The target is the molybdopterin synthase sulfur carrier subunit from Actinomyces: MPPSPETASTAHAESLPETSSESPPETLSVTLRYFAAAAEAAGHPEERLDLPAGTTLAGLREQLAGRDLEMARVIPICSFLVNSVSTPADSLTPLAHGDAVDVLPPFAGG

The starting binder is an antibody Fv: VH: QVQLQESGPGLVKPSETLSLTCTVSGFSVNNRYWHWVRQAPGKGLEWLGVILVGVYPEYNTPFTSRLTISVDTSKNQFSLKLSSVTAADTAVYYCARSDGGAFIHWGQGTLVTVSS VL: EIVLTQSPDFQSVTPKEKVTITCRASQSVSKTLHWYQQKPDQSPKLLIKHASTLQSGIPSRFSGSGSGTDFTLTINSLEAEDAATYYCQQSGGLSVTFGQGTKLEIK

Predicted complex (target, then binder):
């Protein structure tokens, strides 16, 4: 039985494209806008934040609340808008790159 | 233009309640973080607690059973009550406002002496 | 509770010299570490916010650096008016704590 020269298939390795650059971004960027007591806790009215791809609003909320004492106190009572749409604070839907997230404590609307 | 001013009795008897008020001028007590900090004579600074209008106050752990911080929005004031005081509570008491977690505004401080 | 340990507790210094004060946190506070100056019979004054942001009206000879657990306040070319006690304070935990203080005196 003649040997099947499967080694001939290795001659095609040179043409393989580099596809890793087509992977989803490892990070995404959101713009946070803080209102009232949330802005006071943050120390500024807005910030741009880079997040791991797949980060949800619930995950972002936990990250913000974990920053310091004042954020830990205000974030749990805030409402959130994602791209101007009221979104549950425990949402597990991933954020998208370029999302605008508004952080609204109960007194923001006066 | 922003001013914080502590007021209250400078002498309190042991076992009684220490009561102080901070009067805020130049902006509203709403939407801002208001703290009490004290300093025993010749000692360091000790944080007592914080209040945000409409949110339950947070107290430093040793004080959770004796300390009440409250706010009166109609007078633009916030207050401290510390019950069951002893000589160890003798200190200069400061009210302060934080921004981004740093105390950017301080009152002048008021000495409270606990003595019979 | 996050404990802040300052070093040194006390230092006697000559005018125009560089002074370095350290603050070590028992756990990471990221950049949420602040520095204050307190002169006798006065309220503390905020010098540095968030590890390195010099506050308005504070002389440029003051600077801060660090992140995580190790922070430094530096006074380049000490002035006589800098005789005071210096405190670090963290806001990165669930409570606020201060360092024990560093007293600077002029020789």
């Amino acid at each position: 039985m003649p040997p099947s020269p499967e080694t001939a298939s290795t001659a095609h390795a040179e043409s393989l494209p580099e596809t890793s650059s087509e992977s989803p971004p490892e990070t995404l960027s959101v713009t946070l806008r803080y209102f009232a007591a949330a802005a006071e806790a943050a120390g500024h009215p807005e910030e741009r934040l880079d997040l791991p791809a797949g980060t949800t609003l619930a995950g972002l909320r936990e990250q913000l609340a974990g920053r310091d004492l004042e954020m830990a106190r205000v974030i749990p009572i805030c409402s959130f808008l994602v791209n101007s749409v009221s979104t549950p604070a425990d949402s597990l839907t991933p954020l998208a790159h370029g999302d605008a997230v508004d952080v609204l404590p109960p007194f923001a609307g006066g | 233009q922003v001013q914080l001013q502590e007021s209250g009795p400078g002498l309190v008897k042991p076992s009684e309640t220490l009561s102080l008020t901070c009067t805020v001028s130049g902006f509203s007590v709403n939407n801002r973080y208001w703290h009490w900090v004290r300093q025993a004579p010749g000692k360091g600074l000790e944080w007592l607690g914080v209040i945000l209008v409409g949110v339950y106050p947070e107290y430093n752990t040793p004080f959770t059973s004796r300390l009440t911080i409250s706010v009166d929005t109609s007078k633009n004031q916030f207050s401290l009550k510390l019950s069951s005081v002893t000589a160890a509570d003798t200190a200069v008491y400061y009210c302060a406002r934080s921004d981004g977690g740093a105390f950017i505004h301080w009152g002048q401080g008021t000495l409270v002496t606990v003595s019979s | 509770e996050i404990v802040l340990t300052q070093s040194p507790d006390f230092q006697s210094v000559t005018p125009k010299e560089k002074v370095t004060i350290t603050c070590r946190a028992s756990q990471s506070v990221s950049k949420t570490l602040h520095w204050y100056q307190q002169k006798p019979d006065q309220s503390p004054k905020l010098l540095i916010k968030h590890a390195s942001t010099l506050q308005s009206g504070i002389p440029s000879r003051f600077s801060g650096s660090g992140s995580g657990t190790d922070f430094t306040l530096t006074i380049n070319s000490l002035e006589a008016e800098d005789a005071a006690t210096y405190y670090c304070q963290q806001s990165g935990g669930l409570s606020v704590t201060f360092g024990q203080g560093t007293k600077l005196e002029i020789k």

The site is mostly helical and centres on two stretches of the target, A36 to H44 and R67 to I77. It combines the acidic E40 and E70, the basic R73 and the nonpolar A37, A41 and L69. Binder residues are labelled heavy or light and numbered sequentially along each chain. All structures and outcomes are computed predictions, and real binding may differ.

## Candidate 1

Once heavy S98D/D99F and light T32I are made, the binder is predicted to grip the target far more loosely than the starting design does. Originally, heavy S98 in CDR-H3 hydrogen-bonds to target E70, heavy D99 lies near target E40, and light T32 grazes target R67 and D68. The candidate cannot be placed reliably. Heavy D98 may repel target E70, but no substitution is isolated.

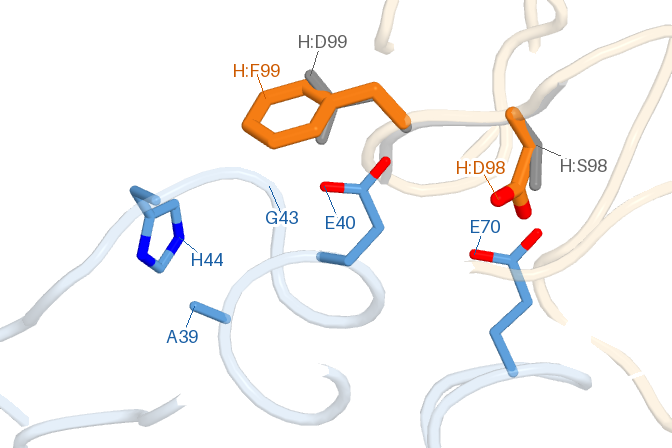
Heavy S98D/D99F is overlaid on the earlier pose, with old side chains gray, new ones orange and target residues, including E40 and E70, blue. The close-ups each come from a single predicted structure, whose polar contacts are dashed; a bond that most other predictions lack is treated as absent in the text.

## Candidate 2

The prediction for heavy G100V is a large setback. The glycine makes a backbone-to-backbone hydrogen bond with target E40, whereas the valine variant has no dependable pose. A side chain that branches so near the backbone may distort this close approach.

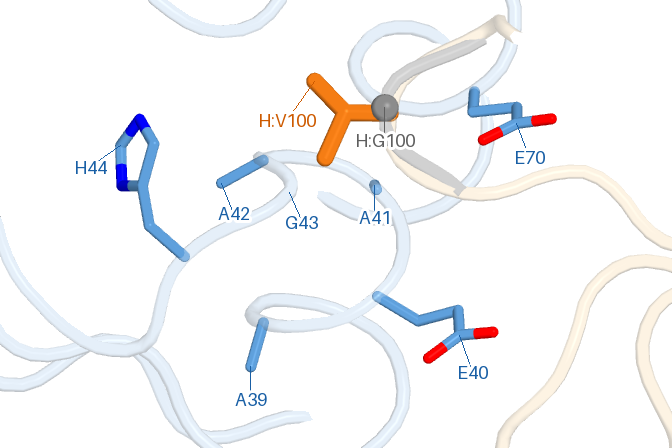
Heavy G100V is overlaid on the earlier pose beside target E40, A42 and G43.

## Candidate 3

In predicted binding, the light S91E variant is impaired. Light S91 in CDR-L3 bonds through its backbone to that of target L69, and the new contacts are uncertain. Added negative charge plausibly suits the neighbouring target D68 and E70 poorly.

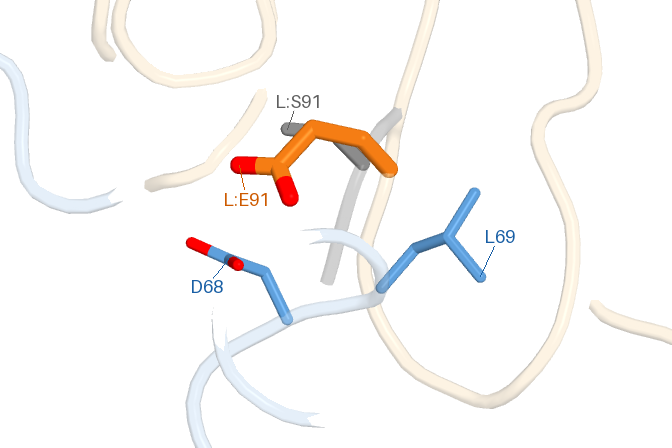
Light S91E is overlaid on the earlier pose beside target D68 and L69.

## Candidate 4

Heavy Y33F, in CDR-H1, greatly strengthens predicted binding and becomes the running best. The ring gives up its hydrogen bond and packing with target A37 but stays against target E40, A41 and E70, while heavy L52 gains contact with target V74. Burying the hydroxyl may have cost more in lost hydration than its bond repaid.

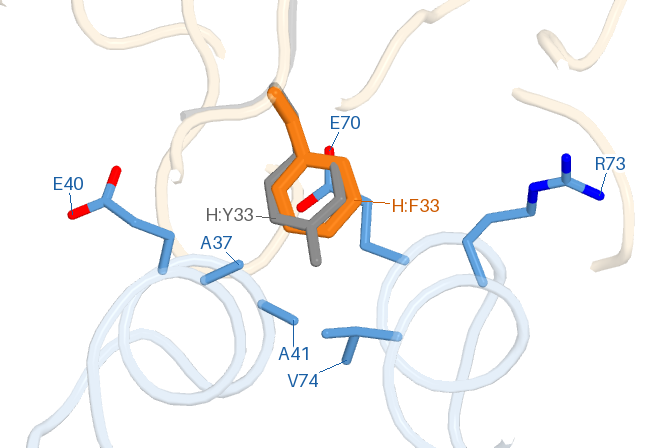
Heavy Y33F is shown with target A37, E40, A41 and E70.

## Candidate 5

With heavy S98K, the binder is expected to hold the target more loosely than the running best does. The serine's hydrogen bond to target E70 gives way to packing and a salt bridge with the same residue. The charges match, but confining a long, flexible lysine here may outweigh the attraction.

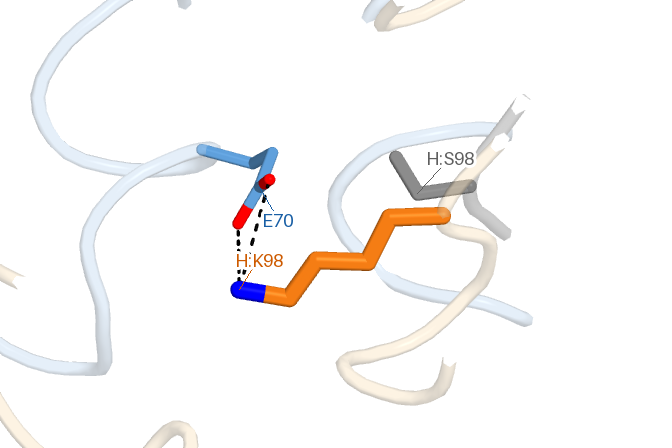
Heavy S98K is shown with target E70.

## Candidate 6

For heavy F33K, the computed result is a large setback. The phenylalanine rests against target E40, A41 and E70, while the lysine variant finds no reliable placement. Positive charge apparently cannot replace the ring's broad packing surface, even near two glutamates.

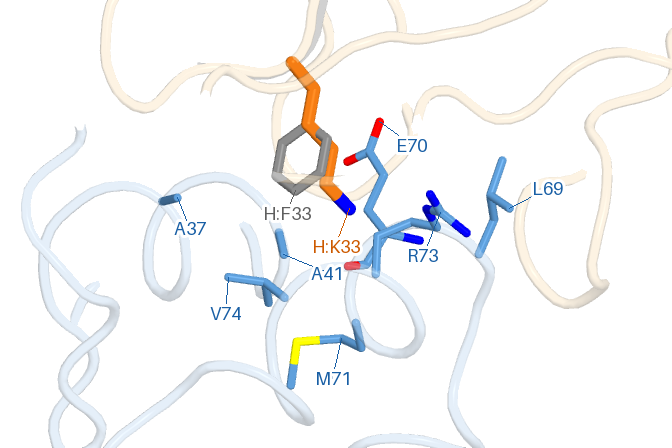
Heavy F33K is overlaid on the earlier pose beside target A37, A41 and E70.

## Candidate 7

Modelled binding is severely impaired in the variant carrying heavy G101L and light K49I/S95D. Beforehand, the heavy G101 backbone hydrogen-bonds to target E70, and light K49 and S95 only brush target G43 and L69, respectively. No trustworthy pose emerges. Crowding by the leucine is one possible cause, but the three effects cannot be separated.

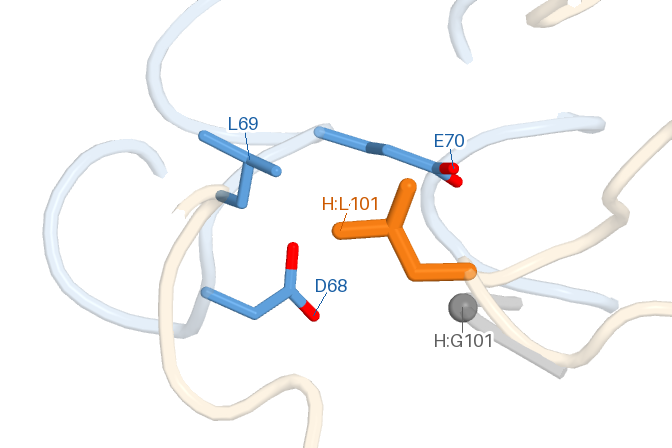
Heavy G101L is overlaid on the earlier pose beside target D68, L69 and E70.

## Candidate 8

Heavy D99R, in CDR-H3, greatly strengthens predicted binding and joins heavy Y33F in the running best. The aspartate held a negative charge near target E40. The arginine instead lies against target E40 and G43, and heavy N31 gains contact with target A37. No new salt bridge appears, so relieved repulsion and added packing are the likely reasons.

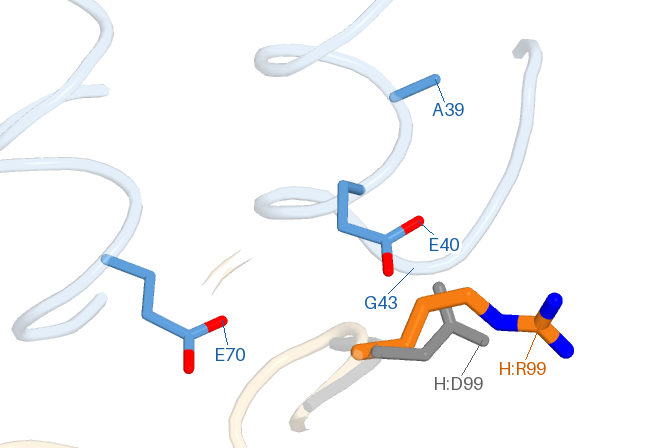
Heavy D99R is shown with target E40 and G43.

## Candidate 9

Once light S91R is made, the predicted grip is about as tight as that of the running best, which is retained. A salt bridge to target E70 replaces the backbone bond to target L69. Heavy V50 also gains contact with target L69, while heavy G101 loses its bond to target E70. These exchanges appear to cancel.

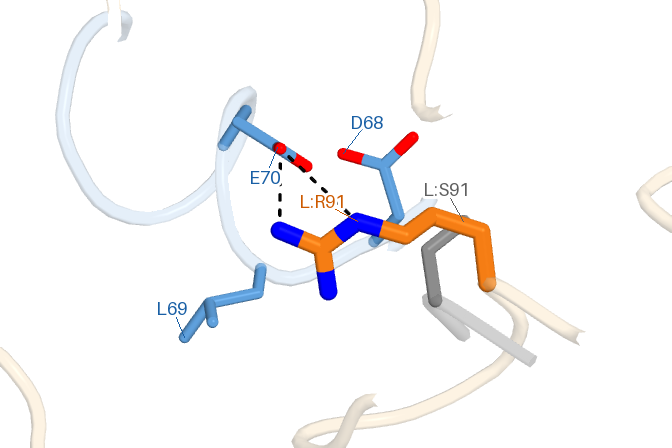
Light S91R is shown with target D68, L69 and E70.

## Candidate 10

The prediction for heavy R32K is a neutral change, and it is not kept. Both basic side chains lie against target E40, suggesting that either serves. A new hydrogen bond from heavy N31 to the target F107 backbone brings no evident benefit.

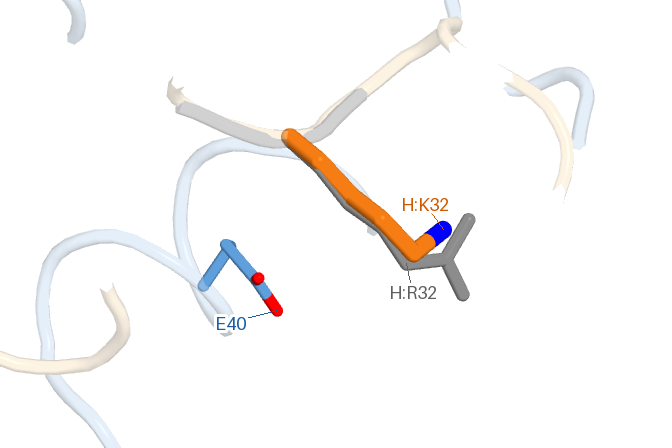
Heavy R32K is shown with target E40.

## Candidate 11

In computed binding, the variant with heavy Y56P/E58L and light L94S is improved, and all three substitutions enter the running best. In CDR-H2, heavy P56 keeps the backbone hydrogen bond to target R73. Heavy L58 loses the glutamate's salt bridge to target R73 but packs against both that residue and target L69. Light position 94 only skims target L69, before and after. The extra nonpolar contact may explain the gain, although no substitution is tested alone.

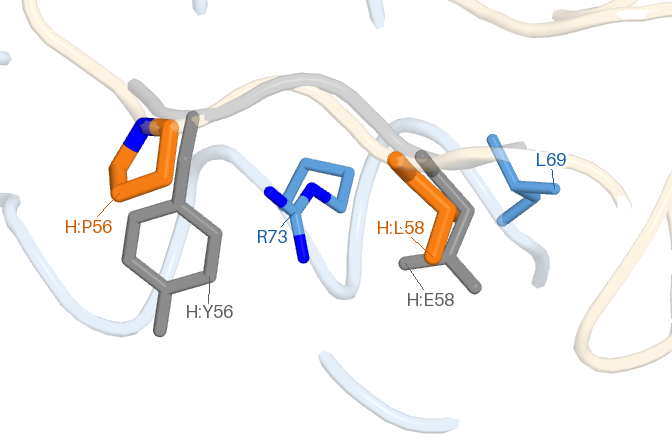
Heavy Y56P/E58L is shown with target L69 and R73.

## Candidate 12

Light G92D, in CDR-L3, leaves predicted binding about as it is and is not carried forward. The glycine has marginal contact with target R67 and D68, whereas the aspartate's backbone bonds to that of target L69. Placing an acid near target D68 may offset this bond.

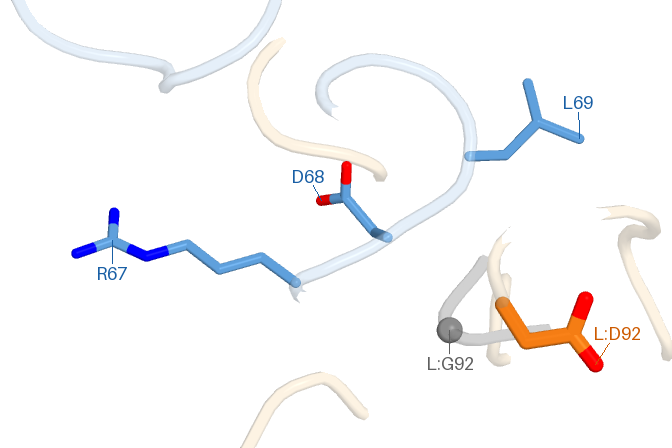
Light G92D is shown with target R67, D68 and L69.

## Candidate 13

With heavy G100H, the binder is expected to hold the target about as tightly as the running best does, so glycine stays. Histidine preserves the backbone bond to target E40, adds hydrogen bonds to target E70 and the target A42 backbone, and contacts target A42 and G43. Why these additions bring no gain is unclear. Although the background differs, this tolerance suggests that valine's problem is shape more than size.

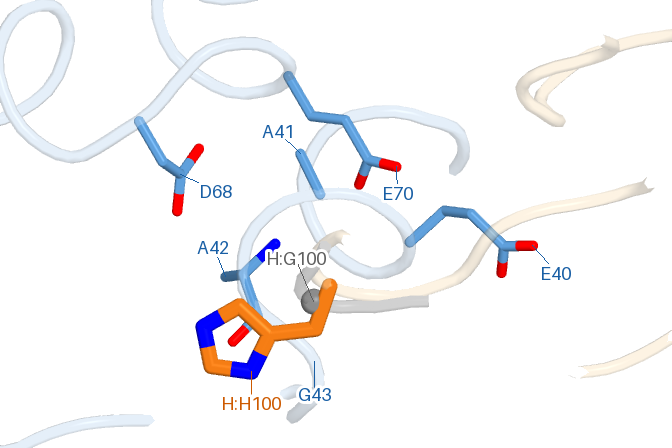
Heavy G100H is shown with target E40, A42, G43 and E70.

## Candidate 14

For heavy F33Y/P56W/S98N, the modelled result is a setback. Heavy Y33 regains its contacts with target A37, and heavy W56 keeps the backbone bond to target R73. Heavy N98 touches target E70 without the serine's hydrogen bond, and heavy G101 also loses its bond to that glutamate. Candidate 4 makes the tyrosine a likely contributor, though the lost bonds may matter too.

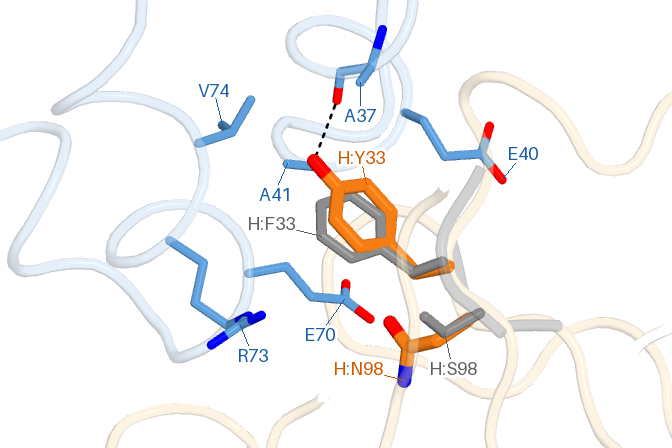
Heavy F33Y/S98N is shown with target A37, E40, A41 and E70.

## Candidate 15

In predicted binding, the heavy F33R variant is severely impaired. Arginine bonds to the target A37 backbone and forms a salt bridge with target E70, but lacks the ring's contact with target E40. Heavy W47 loses contact with target L69, while light T32 gains one with target D68. Polar bonds again seem a poor exchange for the ring's fit.

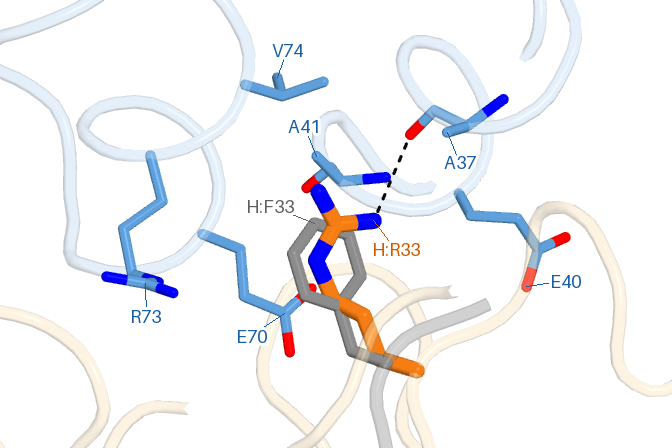
Heavy F33R is shown with target A37, E40, A41 and E70.

## Candidate 16

Heavy P56D, in CDR-H2, leaves computed binding essentially unchanged and is not kept. The backbone bond to target R73 persists, as it does with tyrosine and tryptophan, and no salt bridge forms. This position appears to act mainly through its backbone.

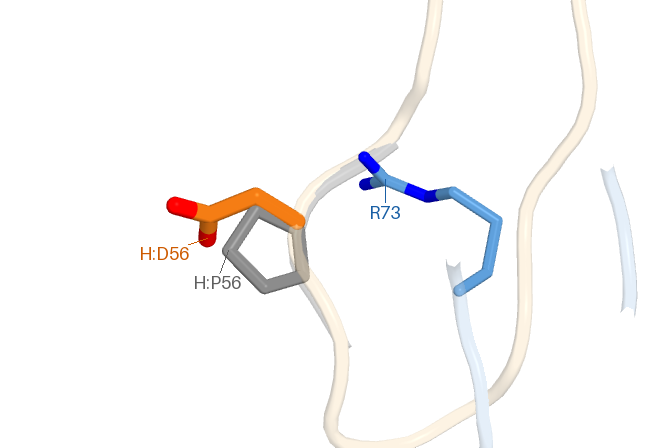
Heavy P56D is shown with target R73.

## The resulting design

The best design overall is candidate 11, which carries heavy Y33F/Y56P/E58L/D99R and light L94S and is predicted to bind far better than the start: VH: QVQLQESGPGLVKPSETLSLTCTVSGFSVNNRFWHWVRQAPGKGLEWLGVILVGVPPLYNTPFTSRLTISVDTSKNQFSLKLSSVTAADTAVYYCARSRGGAFIHWGQGTLVTVSS VL: EIVLTQSPDFQSVTPKEKVTITCRASQSVSKTLHWYQQKPDQSPKLLIKHASTLQSGIPSRFSGSGSGTDFTLTINSLEAEDAATYYCQQSGGSSVTFGQGTKLEIK

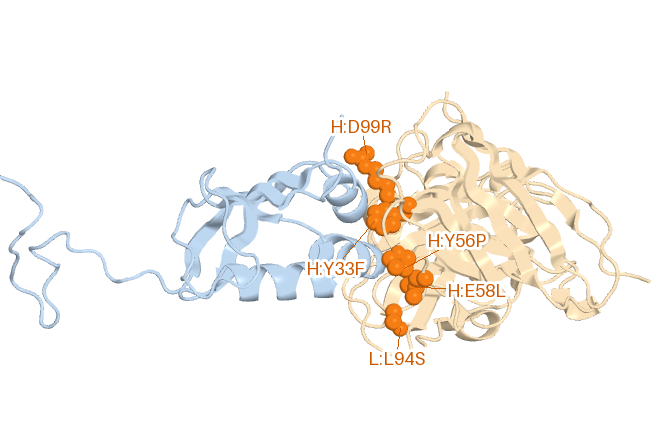
The final complex is shown with the target pale blue, the binder pale orange and side chains that differ from the start as orange spheres.

The predictions favor an interface built around target E40 and E70. The clearest preferences are phenylalanine at heavy 33, packing against both glutamates and target A41, and arginine over aspartate at heavy 99. Heavy R97 supplies a salt bridge to target E40, the small heavy S98 hydrogen-bonds to target E70, and heavy 32 accepts arginine or lysine. Target L69 is met by nonpolar heavy W47 and L58, although the leucine is supported only as part of a combination. Backbone bonds come from heavy 56, which accepts varied side chains, and from heavy G100, heavy G101 and light S91.

The predictions disfavor tyrosine or a basic residue at heavy 33, lysine at heavy 98, valine at heavy 100, and acids at heavy 99 or light 91. Overall, they reward close packing and the removal of like-charge pairs more than extra hydrogen bonds or salt bridges.